Side-chain changes in a minibinder against dihydroorotate oxidase B

The target is the electron transfer subunit of dihydroorotate oxidase B from Peptoniphilaceae, possibly a single domain of it: MRVLENKALGEDLFLLRLDGESTVVPGQFFMLRPNDRSRLLGRPLSVFSAIDGLSFLIKAVGEGTEGFRRLRPGDSIDVEGPYGNGFPPLEAPTLFIGGGTGIAPSFHLLESDAKKHLRVAIGLRAPNPALEALYAPYGDRVRFYIGDDIFRDLTVGDETIYTCGPAGMMQRAVEEAKGDVYVSLESRMGCGFGACLACTCKVKEHRERVCVEGPVFEGRSVCWK

The starting binder has 81 residues: MTEEELEKLAEKLVEEEVAKGVDKNELVDFMFEVLDKVDGQVYNYYKNQGYEMTMEVKKEQEKRLNKVFFKVFNRILGRVF

Folding the sequences together gives this model.
Amino acid sequence: MRVLENKALGEDLFLLRLDGESTVVPGQFFMLRPNDRSRLLGRPLSVFSAIDGLSFLIKAVGEGTEGFRRLRPGDSIDVEGPYGNGFPPLEAPTLFIGGGTGIAPSFHLLESDAKKHLRVAIGLRAPNPALEALYAPYGDRVRFYIGDDIFRDLTVGDETIYTCGPAGMMQRAVEEAKGDVYVSLESRMGCGFGACLACTCKVKEHRERVCVEGPVFEGRSVCWK
Amino acid sequence: MTEEELEKLAEKLVEEEVAKGVDKNELVDFMFEVLDKVDGQVYNYYKNQGYEMTMEVKKEQEKRLNKVFFKVFNRILGRVF
């Protein structure tokens, strides 16, 4: 795929937009490989947007992700997917609770939400105007919570819960949920195919491959230890 | 690079980074930072051999690197996941 846009969002975040088209379910991911010839590993990245190409929200955490940060319009990048199962369809009132780069599926979910079932709650440690501006077209369906604990101000009702973010946030979302709850364990993905078994997690009394059986799991079945 | 050599490299780098301090609230970011350093050294090992990897070889080495690294990481940090 070719790069269409690479937009800095501050705080080591950037939005990479590619010219590819794909039928994807929110919560699915792709394996992106840098072409700078400095790293072996691709990165599993959840889709942020599937309108006008494929967009990925990326945090620079090392030279591999810095390789993506340096891409310019017209550059080529290796992309494989889609992989994973994704979140269930939005058929009832749903609250997405997210933080970090785990917020990426929330934007894709909003794009897929023709009947406006979805509300989105995003935890940020500090205001990020560039990131917040991306969600502005969705108005009051999206709320940003600044600080260390989104649950201080967020009240969880009877709605279905989707969550993706730091483990503590997801665990707390499962504890607060009164209805159905689904978690995405995208941060535990390795090879994207399940073949290396690096991305296993404990689900009830079994270990599941996050990239094959997930990344989305029924939240009360996940063991957080 | 042999699997044993890869394992020793991963052990060395994980132990070095743990010695600098680990924020348990940022453990996933810490893990990926260390993984990136191991990846870079494995890549440089093959580059210095003059070895050009096809996509198939890259994918095979990715699987092996991920498998070995996560095994070592969990062993050293006591399976925090």
């Amino acid at each position: 795929m070719r790069v269409l846009e690479n937009k800095a969002l501050g705080e080591d975040l950037f939005l990479l937009r590619l010219d590819g088209e794909s039928t994807v379910v929110p919560g699915q991911f792709f394996m992106l490989r840098p072409n700078d010839r400095s790293r072996l590993l691709g990165r599993p990245l959840s889709v942020f947007s599937a309108i006008d190409g494929l967009s990925f929200l990326i945090k620079a955490v090392g030279e591999g992700t810095e390789g993506f940060r340096r891409l310019r319009p017209g550059d080529s990048i290796d992309v494989e997917g889609p992989y994973g199962n994704g979140f269930p369809p939005l058929e009832a009132p749903t609250l997405f609770i997210g933080g970090g780069t785990g917020i990426a599926p929330s934007f894709h979910l909003l794009e897929s939400d023709a009947k406006k079932h979805l509300r989105v709650a995003i935890g940020l440690r500090a205001p990020n105007p560039a990131l917040e501006a991306l969600y502005a077209p969705y108005g009051d369906r999206v709320r940003f919570y600044i600080g260390d604990d989104i649950f201080r101000d967020l009240t969880v009702g009877d709605e279905t819960i989707y969550t993706c973010g730091p483990a503590g946030m997801m665990q707390r979302a499962v504890e607060e949920a009164k209805g159905d709850v689904y978690v995405s364990l995208e941060s535990r993905m390795g090879c994207g195919f399940g073949a290396c078994l690096a991305c296993t997690c404990k689900v009830k009394e079994h270990r599941e491959r996050v990239c094959v059986e997930g990344p989305v799991f029924e939240g009360r079945s996940v063991c957080w230890k | 690079m042999t699997e044993e050599e890869l394992e020793k490299l991963a052990e060395k780098l994980v132990e070095e980074e743990v010695a600098k301090g680990v924020d348990k609230n940022e453990l996933v970011d810490f893990m990926f930072e260390v993984l990136d350093k191991v990846d870079g050294q494995v890549y440089n090992y093959y580059k210095n051999q003059g070895y050009e990897m096809t996509m198939e070889v890259k994918k095979e080495q990715e699987k092996r690197l991920n498998k070995v690294f996560f095994k070592v990481f969990n062993r050293i940090l006591g399976r925090v996941f």

The binder's second and third helices face a target loop, Arg37 to Gly42, that mixes positive arginines with hydrophobic leucines. The site also takes in target Arg33, Arg43, Val61 to Gly64, and parts of Ser187 to Ala198. Every structure and outcome here is computed, and none is measured. Each candidate is built on and compared with the reference, the best design so far.

1. Problem: Binder Arg79, in the terminal loop, lies near the similarly charged target Arg207. Would Arg79Lys count as affinity-maturing? Solution: No, predicted affinity stays flat. Lysine makes no lasting contact, and keeping the positive charge probably changes little. The starting design remains the reference.

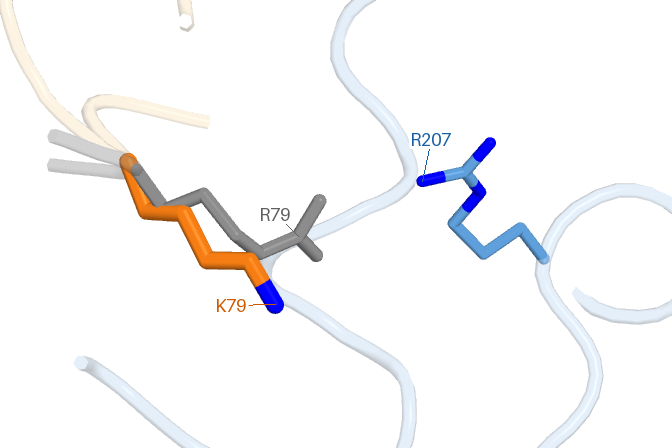
Arg79Lys beside target Arg207, with the old side chain gray, the new one orange and target residues blue. Throughout, dashed lines are the polar contacts of just the one model drawn; only those that persist from model to model count as bonds in the text.

2. Problem: Binder Glu62, in helix 3, forms a salt bridge with target Arg33, rests against target Leu41 and hydrogen-bonds to the target's Gly42 backbone. How does Glu62Phe stack up against the reference? Solution: Far behind it in predicted binding. No reliable pose emerges, plausibly because a phenyl ring supplies neither the charge nor the hydrogen bond.

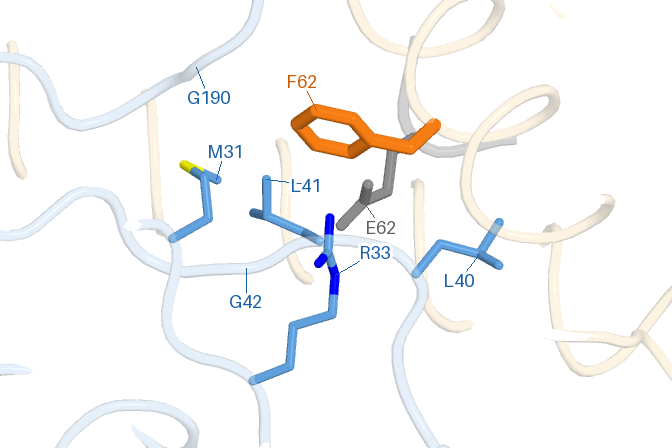
Glu62Phe with target Arg33, Leu41 and Gly42.

3. Problem: Binder Asp36, in helix 2, pairs with target Arg39 and Arg43 and hydrogen-bonds to the target backbone at Glu63 and Gly64. Is binding preserved with Asp36Gln? Solution: No, predicted binding is reduced. The binder's placement becomes uncertain. Glutamine is longer and neutral, so it likely fits this arginine-lined spot poorly.

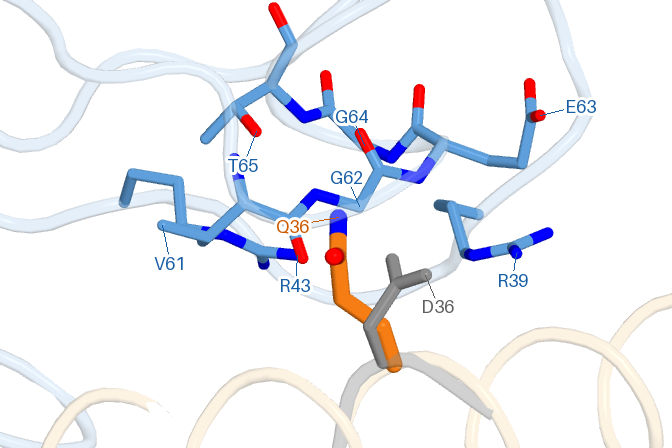
Asp36Gln, laid onto the earlier design's pose, with target Arg39, Arg43, Glu63 and Gly64.

4. Problem: Binder Glu62 engages target Arg33, Leu41 and Gly42. Does Glu62Trp make the design bind better? Solution: No, it is predicted to bind far worse. The complex has no dependable pose, and a large ring seems a poor substitute for a charge pair.

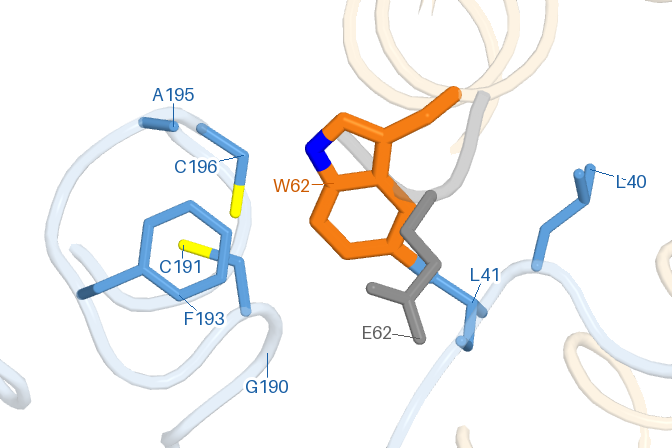
Glu62Trp with target Leu40, Leu41, Cys191 and Phe193.

5. Problem: Binder Tyr43, in helix 2, lies along target Arg37 to Leu40 and hydrogen-bonds to that Arg37's backbone. Could Tyr43Trp give a tighter hold? Solution: No, the modelled hold stays similar. Tryptophan keeps these contacts, presumably because it too combines an aromatic face with a hydrogen-bond donor. Binder Phe32 and Lys58 gain packing without evident benefit, and the reference keeps tyrosine.

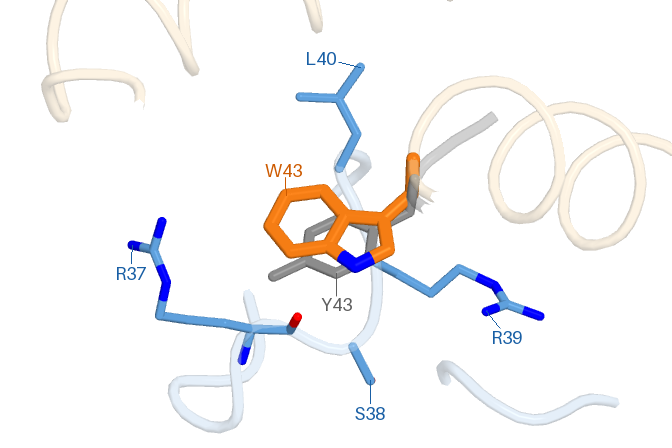
Tyr43Trp with target Arg37, Ser38, Arg39 and Leu40.

6. Problem: Binder Val28, in helix 2, only grazes target Ser187. How does Val28Asp change binding? Solution: It greatly boosts predicted binding, and this candidate becomes the reference. Aspartate sits against that serine and hydrogen-bonds to it, while binder Asp39 gains a salt bridge to target Arg43. A polar partner probably suits the serine better and may help seat the helix.

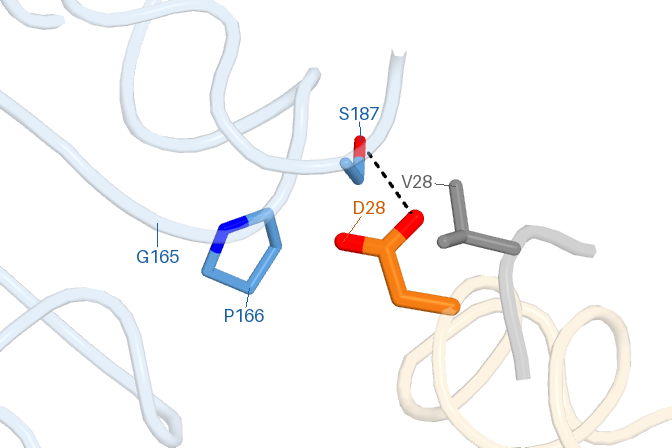
Val28Asp with target Gly165, Pro166 and Ser187.

7. Problem: Binder Asp28 hydrogen-bonds to target Ser187. Would Asp28Thr mature affinity? Solution: No, it erodes predicted affinity. Threonine still touches the serine but makes no hydrogen bond, and binder Phe32 loses contact with the same residue. Shaped much like valine, threonine suggests that polarity alone cannot replace the carboxylate.

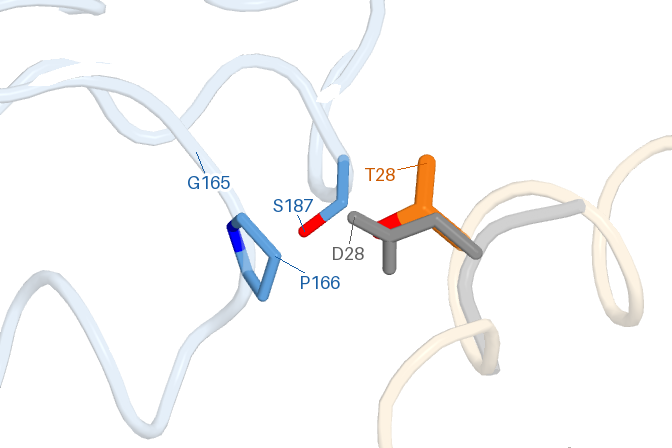
Asp28Thr with target Gly165, Pro166 and Ser187.

8. Problem: Binder Leu35, in helix 2, leans on target Leu41, while binder Val80, in the terminal loop, brushes target Lys225. How does Leu35Val with Val80Ala compare with the reference? Solution: Behind it in predicted binding. Val35 meets target Cys191 instead, and Ala80 skims target Trp224. Binder Asp36 also stops packing against target Arg39. Losing the hydrophobic contact between leucines may be the cost, but neither mutation is tested alone.

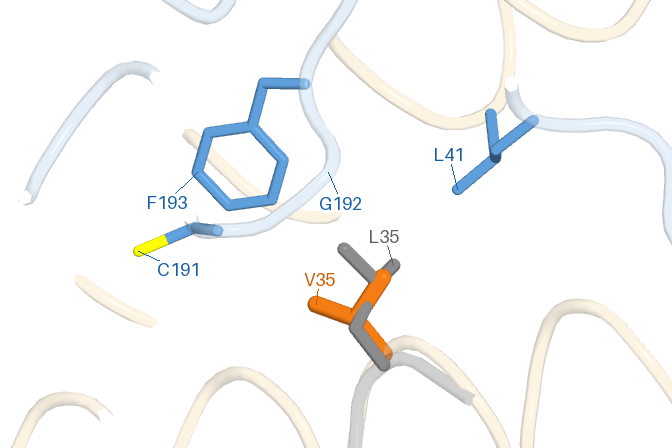
Leu35Val with target Leu41, Cys191, Gly192 and Phe193.

9. Problem: Binder Tyr43 covers target Arg37 to Leu40, and binder Asn66, in helix 3, touches target Gly190. Is binding preserved with Tyr43Lys and Asn66Leu? Solution: No, predicted binding falls sharply. Leu66 adds contact with target Leu41, but Lys43 lacks the backbone hydrogen bond, and both it and binder Val42 lose target Leu40. A positive chain probably sits poorly among arginines, though either mutation could contribute.

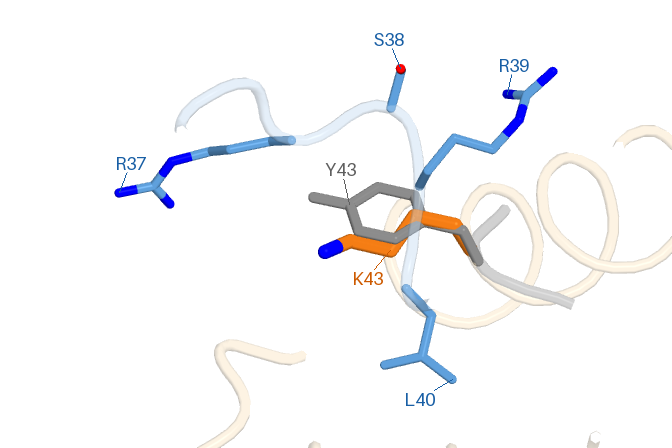
Tyr43Lys with target Arg37, Ser38, Arg39 and Leu40.

10. Problem: Binder loop residue Asn25 just reaches target Arg125. Binder Asp39, in helix 2, hydrogen-bonds to the target backbone at Leu40 and Leu41 and pairs with target Arg43. Could Asn25Glu with Asp39Met tighten the hold? Solution: No, the predicted hold is far looser. No trustworthy pose results. Methionine's inability to make aspartate's polar contacts is a likely cause, although the mutations are not separated.

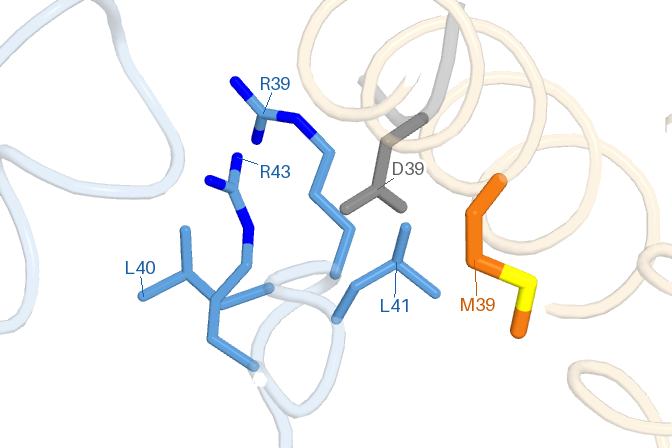
Asp39Met with target Arg39, Leu40, Leu41 and Arg43.

11. Problem: In the reference carrying Asp28, binder Glu62 contacts target Arg33, Leu41 and Gly42. How does Glu62Trp change binding here? Solution: It severely erodes predicted binding. Tryptophan lies against target Met31, Arg33 and Leu41 without glutamate's salt bridge or hydrogen bond, and binder Asp39 loses its bridge to target Arg43. Packing apparently cannot repay these polar losses.

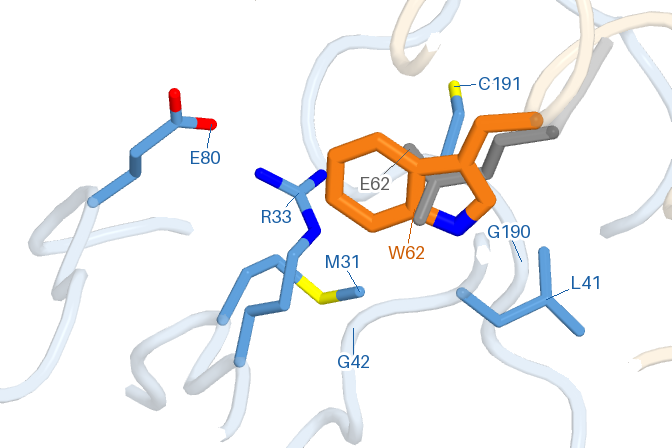
Glu62Trp with target Met31, Arg33, Leu41 and Gly42.

12. Problem: Binder Phe32, in helix 2, rests on target Ser187. Would Phe32Glu be an affinity-maturing mutation? Solution: Yes, predicted affinity rises, and this candidate becomes the reference. Glutamate lies against target Val61 instead. An acid may suit the neighborhood of target Arg43, but no salt bridge appears, so the contacts do not fully explain the gain.

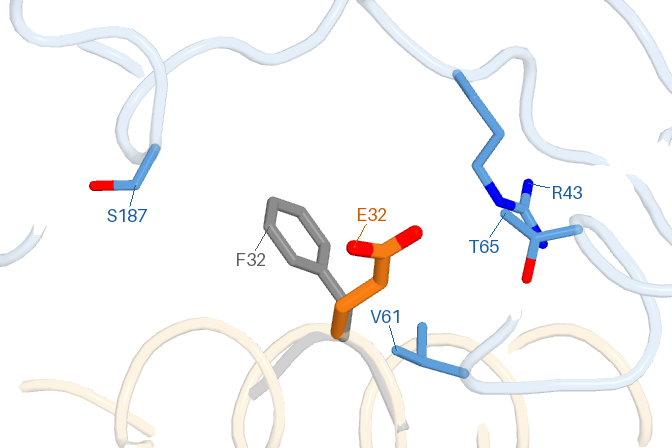
Phe32Glu with target Arg43, Val61, Thr65 and Ser187.

13. Problem: Binder Glu62 pairs with target Arg33 and also meets target Leu41 and Gly42. Where does Glu62Lys stand against the reference? Solution: Far behind it in computed binding. Lysine touches target Leu40 and Leu41 but brings positive charge close to target Arg33, which loses its packing with binder Met55 and Lys59. Together with the aromatic candidates, this points to a need for negative charge here.

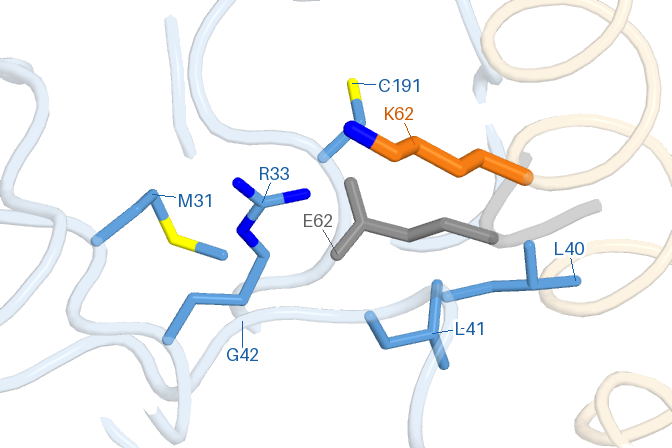
Glu62Lys with target Arg33, Leu40, Leu41 and Gly42.

14. Problem: Binder Glu32 touches target Val61, and the binder's terminal Phe81 nestles against target Arg188 and Trp224. Is binding preserved with Glu32Trp and Phe81Gln? Solution: No, predicted binding is reduced. Trp32 meets target Arg43 and Pro44, while Gln81 finds no stable partner. The lost acid, the lost terminal ring or both may be responsible.

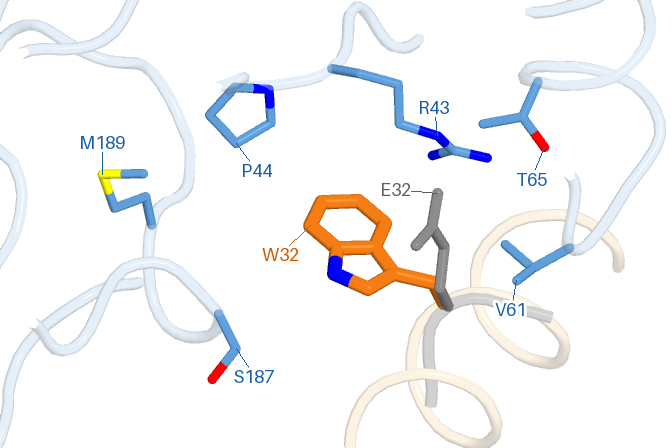
Glu32Trp with target Arg43, Pro44 and Val61.

15. Problem: Binder Asp36 engages target Arg39, Arg43 and Gly62 to Gly64, while binder Phe70, in helix 3, covers target Ala198. Do Asp36Glu and Phe70Gln improve binding? Solution: No, predicted binding is far worse. The pose is unresolved. Glutamate keeps the charge but may be too long, and glutamine gives up a hydrophobic face. Their individual effects are unknown.

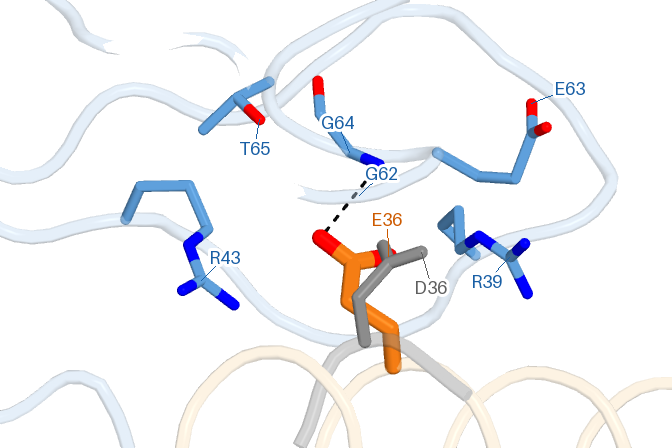
Asp36Glu with target Arg39, Arg43, Glu63 and Gly64.

16. Problem: Binder Glu33, in helix 2, grazes target Val61, and binder Val57, in helix 3, has no consistent target contact. Does Glu33Tyr with Val57Phe make the design bind better? Solution: Yes, predicted binding goes up, and both mutations are kept. Tyr33 still only brushes that valine, Phe57 gains no steady partner, and binder Met53 loses contact with target Leu40. These contacts do not explain the gain, and neither mutation can take sole credit.

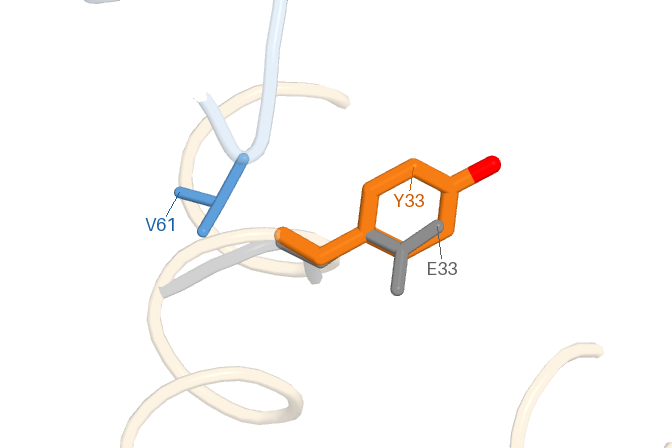
Glu33Tyr with target Val61.

The best design overall carries Val28Asp, Phe32Glu, Glu33Tyr and Val57Phe. It has a confidently modelled interface and is predicted to bind far better than the start.

Its sequence is: MTEEELEKLAEKLVEEEVAKGVDKNELDDFMEYVLDKVDGQVYNYYKNQGYEMTMEFKKEQEKRLNKVFFKVFNRILGRVF

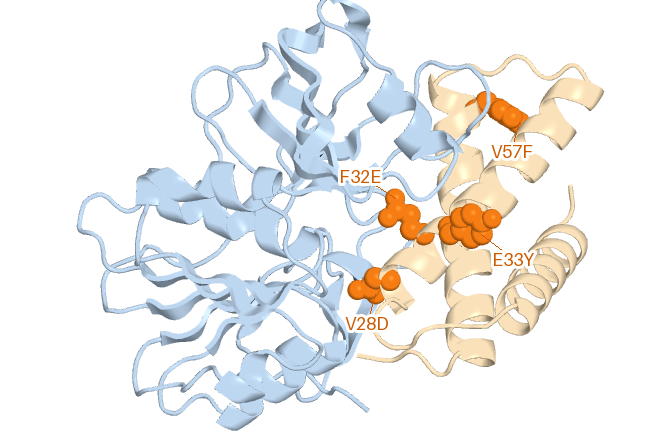
The whole final complex, with the target pale blue, the binder pale orange and side chains that differ from the start as orange spheres.

What does this target want from a binder? The predictions favor acidic side chains that reach both its arginines and its backbone: binder Glu62 at target Arg33, and binder Asp36 and, less directly tested, Asp39 around target Arg39 and Arg43. They also favor binder Asp28 as a hydrogen-bond partner for target Ser187, glutamate over phenylalanine at binder position 32, and an aromatic hydrogen-bond donor, tyrosine or tryptophan, at binder position 43.

On the weaker evidence of paired mutations, they favor keeping the binder's hydrophobic Leu35, Phe70 and Phe81, along with Tyr33 and Phe57 together. They argue against trading the anchoring acids for neutral or bulky residues, and against placing lysine beside target Arg33 or, probably, along the target's arginine-bearing loop.